# Shaping a minibinder for zebrafish NUDT18

A tyrosine stands out on one β-strand of NUDT18, an 8-oxo-dGDP phosphatase from zebrafish (Danio rerio). With its broad aromatic ring and polar tip, it can offer a partner both a packing surface and a hydrogen bond. The region around it is the target for this series of variants of an 81-residue minibinder.

Target sequence: MDSQSSILEENLEKILRGEGLEFDSVAEQVDPVTLRKNVCYIVGAVIFNSKEEVLMVQEAKRECYGRWYLPAGRMEECESILEALQREVREEAGIDCQPITLLLVQEQGPRWVRFIFLAEETGGSLKTTAEADDESLQAHWWDRKSPLPLRAHDILSLIDAGLKYRRNPWFPVTQPVDFPCHVVCQRLFLTFISSRADADDRLWLLMSNNNTSHHPRLPIVVSFRTYISKAVSKLIEDCMPSSYISVHIRGILGVQHNGRIPGKTDGICFNTLVLLENTEEGAEIGSPPSLETDCYRWQEVTNQGLKAKIIERIKDGSVLPFQSL

Starting binder sequence: SEKVQIEIIVEGSPEEIREFLKRMEEIGKGLPNWVVTIMYGNRVFIQIRGDPEEVKKLAEEILRIARELGLKVEVEIEVEK

Structure prediction before any mutation:
């Protein structure tokens, strides 16, 4: 019995289900990120009532005073992402909510990440003008048709995504899970698919060679200053430097964070589904790119059930969207 | 010898991006330069590194394709030694 192979397959299944894995330390010395010093996380909510009207709040901030937006705000110390969402909806709209799923993660690198949720009302009552404060002036259910002076129109596509998901979910429920992380990083589900006429597809995953462990592990790339999505290019440069490589970041399989210890667990790990295509002339068709380091290896996925699940997620795009702004 | 790195960022509709990537795949085959194309939502990040003349030729082709398709384009250039 091959217990290492069984452990790997179980871990891959957990990630595909959005359950996550305990975060391993990175190989290099990397300082932890700190909320509100070198990272800023924003939460926003799309909430509908039984009439499919969307919850809106009237802004109290000077620069957008009296304009309307989704309930949204910055995460605070010692909060989980879900706690921050529930707090912001309560403070700005007076509504208690239960998160259903992430709809979209947006990013401009580690200094700005926004988490948009579909959520449902579970209690509370709409904030009235008598309750106006620095957080908001009031809250209303908007029929999405009547004229309403919006702070910005970016929310229209977010509201549409929420409606679409409610009616016909196209990716599994994905919520942040409680695992500490000290950096902003991606754990890469980095795939290569070989397709041939009249033959089953073959699937490879890029795995780290861990000199101190016998466990196969997925690669981790850390984000420092630029778009989180671009951090994968450093790994490609290090291990496939002589190739033309097309990298498709399909989306997010899961999000790991807990925020319990300020300055130590303020990081986030995104479990990211990535499709890699090698168009290098002269390369063997159907083989993954050659690796110019022994830090990584290609692992073929031979379990037919697991292979089928992964390929379906890639081809259907059944993943949480990840957007660089 | 001196090398340069160029990053080209294109943005467009899903259909425009799909066509752009098909065109990119054709010109990317067998190139001596290092090229990474990262597809991410409605954006494509194209990183090219190599000799200045080769990088210039490739960048001009990519920009021509982007203009033909009506894509929004940003370019950043860095000279390395």
């Amino acid at each position: 019995m091959d217990s290492q192979s069984s452990i790997l397959e179980e871990n891959l299944e957990k990630i595909l289900r959005g359950e996550g894995l305990e975060f391993d330390s990175v190989a290099e010395q990397v300082d932890p990120v700190t909320l509100r010093k070198n990272v800023c996380y924003i939460v926003g909510a799309v909430i509908f009532n039984s009439k499919e009207e969307v919850l809106m709040v009237q802004e109290a901030k000077r620069e957008c005073y009296g304009r309307w937006y989704l309930p949204a705000g910055r995460m605070e110390e010692c909060e989980s992402i879900l706690e921050a969402l529930q707090r912001e909806v309560r403070e700005e709209a007076g509504i208690d909510c239960q998160p259903i799923t992430l709809l979209l993660v947006q990013e401009q690198g580690p200094r700005w990440v926004r988490f948009i949720f579909l959520a449902e009302e579970t209690g509370g009552s709409l904030k009235t003008t008598a309750e106006a404060d620095d957080e908001s002036l009031q809250a209303h259910w908007w029929d999405r048709k009547s004229p309403l002076p919006l702070r910005a129109h970016d929310i229209l596509s977010l509201i549409d995504a929420g409606l679409k998901y409610r009616r016909n979910p196209w990716f599994p429920v994905t919520q942040p899970v409680d695992f500490p992380c000290h950096v902003v990083c991606q754990r890469l589900f980095l795939t290569f698919i070989s397709s041939r006429a009249d033959a089953d597809d073959r699937l490879w995953l890029l795995m780290s060679n861990n000199n101190t462990s016998h466990h196969p592990r997925l690669p981790i790339v850390v984000s420092f200053r630029t778009y989180i999505s671009k951090a994968v290019s450093k790994l490609i440069e290090d291990c496939m430097p002589s190739s033309y490589i097309s990298v498709h970041i399909r989306g997010i399989l899961g999000v790991q964070h807990n925020g319990r210890i300020p300055g130590k667990t303020d990081g986030i790990c995104f479990n990211t589904l990535v499709l890699l295509e090698n168009t290098e002339e002269g390369a063997e068709i159907g083989s993954p790119p050659s690796l110019e380091t022994d830090c990584y290896r290609w692992q073929e996925v031979t379990n037919q059930g697991l292979k089928a699940k992964i390929i379906e997620r890639i081809k259907d795009g059944s993943v949480l969207p990840f957007q660089s702004l | 010898s001196e090398k340069v790195q160029i990053e080209i960022i294109v943005e467009g509709s899903p259909e425009e991006i799909r066509e752009f990537l098909k065109r990119m795949e054709e010109i990317g085959k067998g190139l001596p330069n290092w090229v990474v194309t990262i597809m991410y939502g409605n954006r494509v990040f194209i990183q090219i590194r190599g000799d200045p003349e080769e990088v210039k030729k490739l960048a001009e082709e990519i920009l021509r394709i982007a203009r033909e398709l009506g894509l929004k384009v940003e370019v950043e250039i860095e000279v390395e030694k």

The structures and binding effects described here all come from a structure prediction model, not from experiments at the bench.

That tyrosine is the target's Y244. Mutations always refer to the binder, and each design is built from, and compared with, the best design so far. At first this is the starting binder, which the model cannot place on the target with confidence.

## Design 1: M39→F/R49→H

With M39→F in the binder's second strand and R49→H in its third, predicted binding is about the same as for the start.

The model does now settle on an arrangement. F39 rests against the target's S246 and H248, while its backbone hydrogen-bonds to those of target V247 and I249, as neighbouring strands do in a β-sheet. H49 lies against target E237. These plausible contacts do not explain why the design fares no better, and neither mutation is kept.

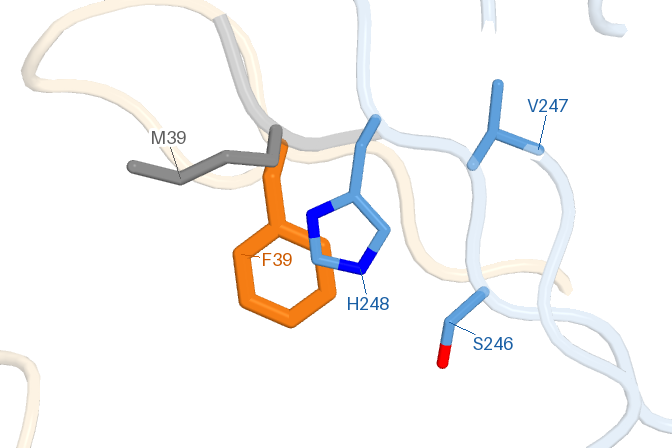
M39→F beside target S246, V247 and H248, with the old side chain in gray, the new one in orange and target residues in blue. In every panel, a dashed line is a polar contact in that particular model; the description keeps to bonds found in a majority of the models.

## Design 2: Q5→L/M24→I/V35→F

This design combines Q5→L in the first strand, M24→I in the first helix and V35→F in the second strand. By the model, it is less likely to bind.

All three new side chains are hydrophobic, and phenylalanine needs much more room than valine. Neither this design nor the start has a reliable placement, however, so the decline cannot be traced to a contact or to one mutation. The start remains the best design so far.

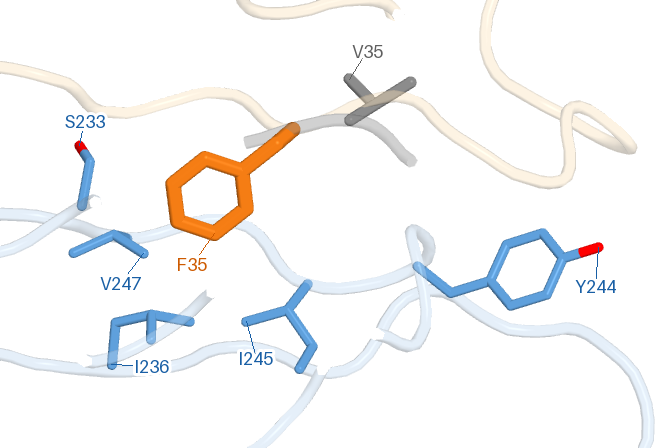
V35→F with target S233, I236, Y244, I245 and V247.

## Design 3: V35→L/I38→Q/G41→I

Making V35→L and I38→Q in the second strand, along with G41→I in the following loop, leaves predicted affinity essentially unchanged.

The mutations enlarge one hydrophobic side chain, turn another polar and replace a flexible glycine with a branched residue. The model is still unsure where the binder sits, so there are no dependable contacts to interpret. None of the three is carried forward.

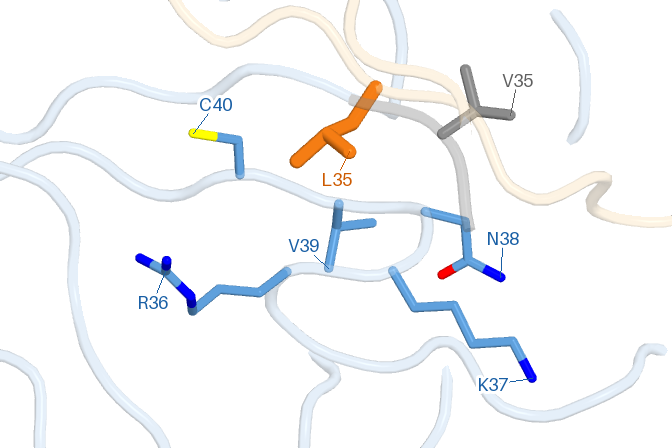
V35→L with target R36, K37, N38, V39 and C40, the old binder laid onto the new pose.

## Design 4: Q5→R/Y40→E/F45→Y

Next come Q5→R, Y40→E and F45→Y, one in each of the first three strands. Predicted binding is stronger, and this becomes the best design so far.

The binder now has a well-defined position. R5 forms a salt bridge with target E237, which neutral glutamine could not do. E40 hydrogen-bonds to target S229 and S324 and nestles against the latter. Serine hydroxyls are good partners for a carboxylate, although the target's similarly charged E107 is close by. Y45 lies against target Y227 and K230.

Because the mutations arrive together, none can take the credit alone. All three are carried forward.

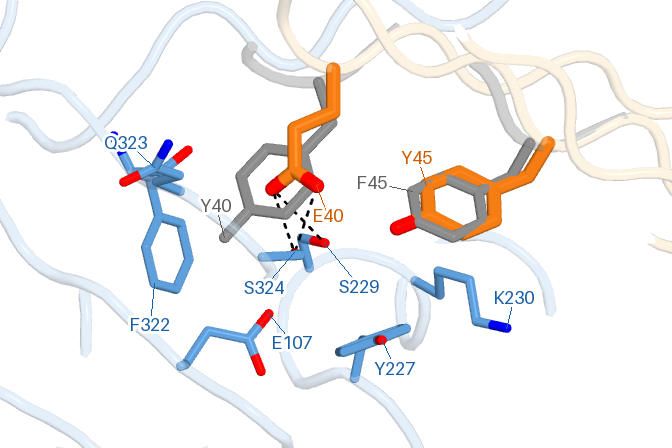
Y40→E and F45→Y among target residues including E107, Y227, S229, K230 and S324.

## Design 5: R5→Q/E7→T/E40→Y

R5→Q and E40→Y restore two starting residues, while E7→T changes the first strand further. Predicted affinity decreases sharply.

In the best design so far, R5 pairs with target E237 and E7 with target K230, matching opposite charges on a target helix. Glutamine and threonine can form neither salt bridge, and tyrosine removes the carboxylate that meets the target's serines. The model no longer finds a convincing placement. The combined loss of polar contacts is a likely cause, and the mutations are dropped.

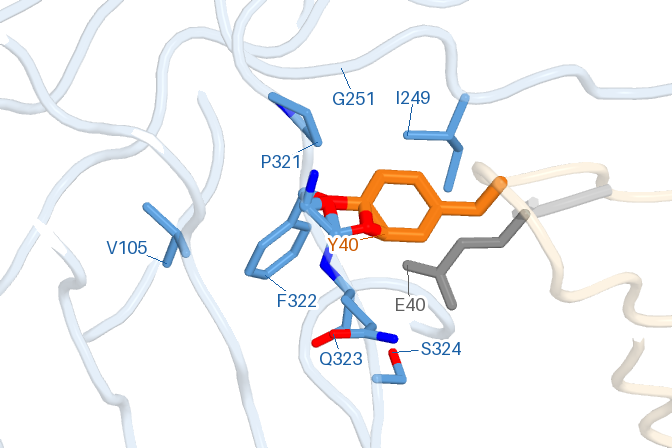
E40→Y with target residues including V105, I249, F322, Q323 and S324.

## Design 6: R5→Q/E40→Y/R49→E

When R5→Q and E40→Y are joined by R49→E in the third strand, the model finds the design far less likely to bind.

Before the change, binder R5 and R49 both form salt bridges with target E237. Now one is neutral and the other negative, so attraction may give way to repulsion. E40's hydrogen-bonding carboxylate is gone too. The binder's position becomes uncertain, which leaves that repulsion an inference. The best design so far is still design 4.

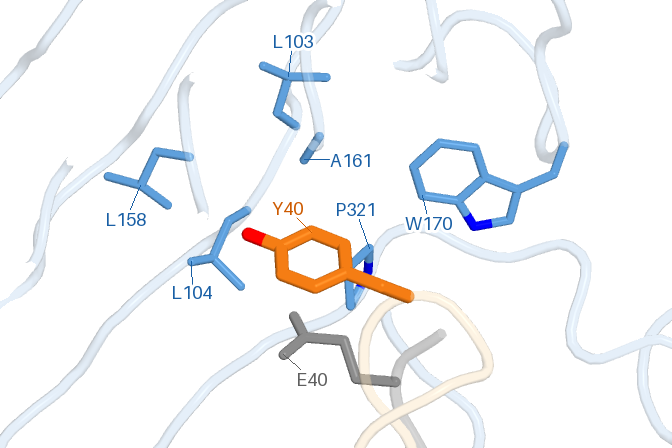
E40→Y with target L103, L104, L158, A161, W170 and P321, the old binder superimposed on the new pose.

## Design 7: M39→Y

The single mutation M39→Y, in the second strand, makes no appreciable difference to predicted binding.

M39 lies along target S246, V247 and H248, with backbone hydrogen bonds to V247 and I249. With tyrosine, the binder shifts. Y39 contacts target S229, I249 and the stretch from F322 to S324, and hydrogen-bonds to the backbone of that stretch.

Elsewhere, binder L31 gains a backbone hydrogen bond to target S243, but binder W34 leaves target E237 and P241, and binder V35 leaves Y244. Binder R5 also approaches the target's positive K234. The gains and losses appear to cancel, and M39 stays.

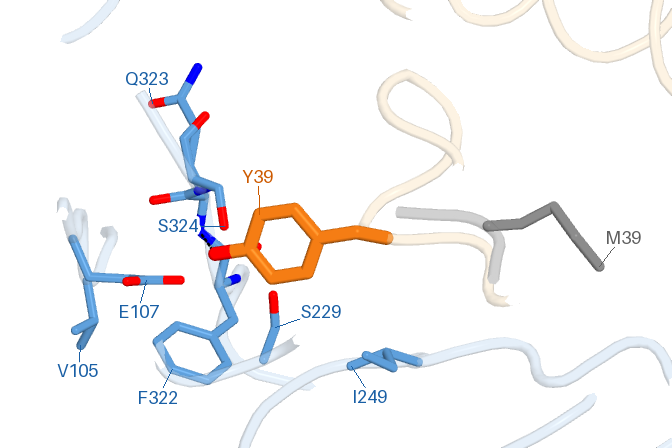
M39→Y with target residues including S229, I249, F322, Q323 and S324.

## Design 8: R5→Q/V35→E/E40→Y

Here R5→Q and E40→Y accompany V35→E in the second strand. Predicted binding is much weaker.

V35 normally sits against the ring of target Y244 and pairs its backbone with target I245. A charged glutamate is probably a poor substitute in that hydrophobic contact, but the new complex is too uncertain to show it.

Designs 5, 6 and 8 all share R5→Q/E40→Y, and that pair could account for all three declines. They therefore say little about positions 7, 49 or 35 individually. Design 4 stands.

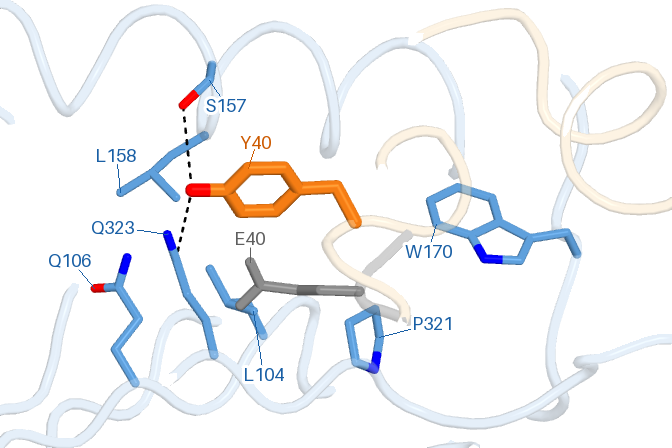
E40→Y with target residues including L104, Q106, W170 and Q323, the old binder overlaid on the new pose.

## Design 9: N33→V

With N33→V, in the loop leading into the second strand, predicted affinity increases greatly. This is the new best design so far.

The residue's own contacts do not explain the gain. Asparagine only brushes target P241, S242 and S243, and valine just grazes S243. The larger changes lie further along the binder: V35 gains a backbone hydrogen bond with target S243, T37 a hydrogen bond to target S246, and E40 one to the backbone of target S324. Binder W34 loses its contact with target P241.

A hydrophobic residue may shape the loop so that the following strand pairs more fully with the target. V33 is carried forward.

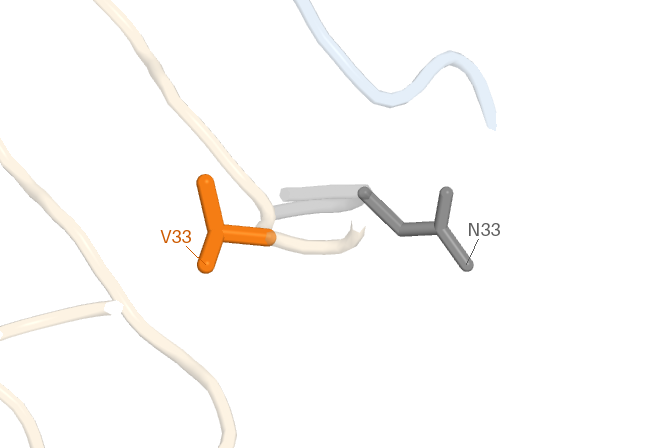
N33→V with the old binder laid onto the new pose and no target residue close enough to draw.

## Design 10: V33→Q

V33→Q puts a longer, polar side chain in the same loop. According to the model, binding becomes far less likely.

Valine's light touch on target S243 is replaced by no consistent contact. Binder V35 loses both its backbone bond to S243 and its packing against Y244, and binder E25 parts from target T279. Binder L31 and K29 pick up contacts with target Y244 and E281, respectively, while binder R5 nears the like-charged target R225.

This fits the idea that position 33 acts through the neighbouring strand. Valine is retained.

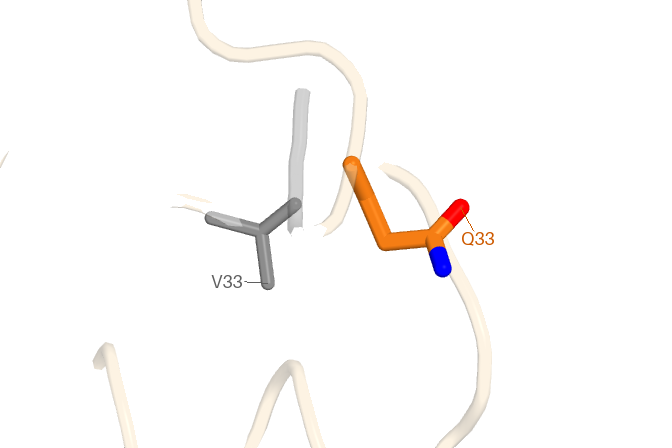
V33→Q, with no target residue near enough to show.

## Design 11: I38→F

After I38→F, in the second strand, predicted affinity falls steeply.

I38 makes a hydrophobic contact with target I249. Phenylalanine is also hydrophobic, but its ring is larger and rigid, and the model can no longer seat the binder reliably. Since this is the only mutation, the effect belongs to position 38. The ring probably does not fit the space that isoleucine occupies, and I38 stays.

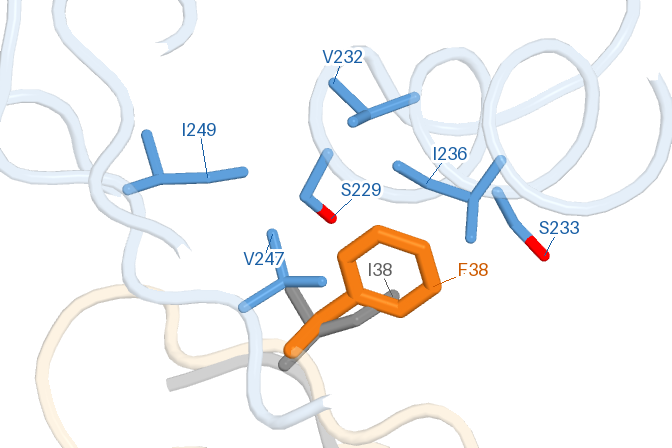
I38→F with target S229, V232, S233, I236, V247 and I249.

## Design 12: V33→T

V33→T exchanges one of valine's methyl groups for a hydroxyl, and predicted binding is weaker.

Threonine skims target S243 just as valine does. Elsewhere, binder E25 loses contact with target T279, and binder E40 with target I249. New packing of binder L31 against Y244, and of binder M39 against target S246 and V247, apparently does not compensate.

Because threonine and valine have nearly the same shape, the comparison suggests that polarity is the liability here. Design 9 remains the best design so far.

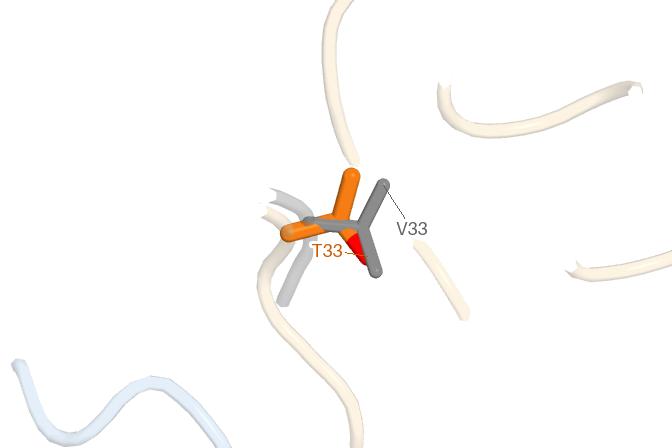
V33→T, with no target residue within drawing distance.

## Design 13: V33→L

V33→L lengthens the loop's side chain by one carbon. The design is more likely to bind, by the model, and becomes the best design so far.

Like valine, leucine makes only glancing contact with target S243, so the contacts do not explain the improvement. The trend is consistent, though: hydrophobic valine and leucine fare better than polar asparagine, glutamine and threonine. An effect on the binder's own loop shape or packing is a reasonable guess. L33 is carried forward.

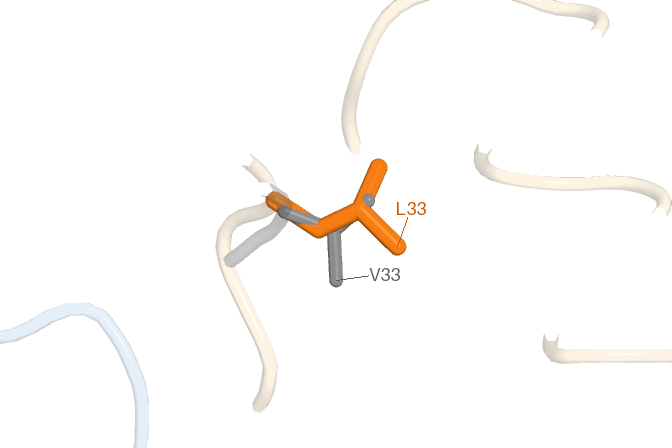
V33→L, with no target residue close enough to appear.

## Design 14: Y45→F

Y45→F removes a hydroxyl from the third strand, restoring the starting residue. Predicted affinity holds about steady.

Either ring rests against target Y227 and K230, so the hydroxyl seems dispensable. Binder T37 and M39 lose their packing against target Y244 and H248, respectively, at no evident cost. This hints that design 4 owes its gain mainly to R5, E40 or both, although position 33 has changed since then. Y45 is kept.

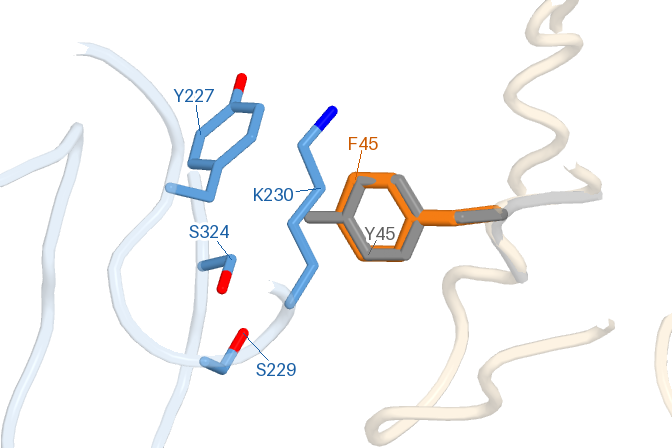
Y45→F with target Y227, S229, K230 and S324.

## What this target wants from a binder

The best design overall is design 13, which carries Q5→R/N33→L/Y40→E/F45→Y. Its predicted binding is far stronger than that of the start, and the model is confident of its interface.

Final binder sequence: SEKVRIEIIVEGSPEEIREFLKRMEEIGKGLPLWVVTIMEGNRVYIQIRGDPEEVKKLAEEILRIARELGLKVEVEIEVEK

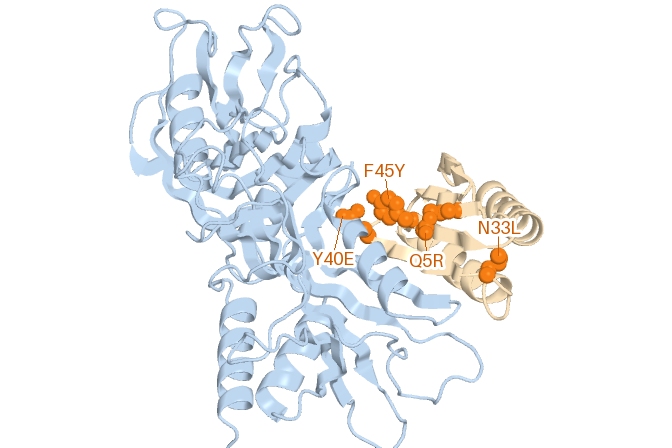
The whole final complex, with the target in pale blue, the binder in pale orange and side chains that differ from the start as orange spheres.

The predictions favor a binder strand that pairs with the target's strand, with binder V35, T37 and M39 making backbone hydrogen bonds along target S243 to I249. Binder M24, K29, V35 and T37 gather around Y244. Position 38 suits an aliphatic side chain, with isoleucine fitting among target K230, S233, V247 and I249, while position 39 tolerates an aromatic ring without benefit.

Around this core, the favored design offers complementary polar groups. Binder R5 and R49 meet target E237, binder E7 meets target K230, and binder E40 hydrogen-bonds to target S229 and S324, though their individual contributions are not separated. Either tyrosine or phenylalanine serves at binder position 45. At loop position 33, the predictions prefer a hydrophobic residue, with leucine the best of those tried, even though it hardly meets the target.

The changes to avoid, by the model, are a polar residue at 33, phenylalanine at 38, and giving up R5 and E40 together.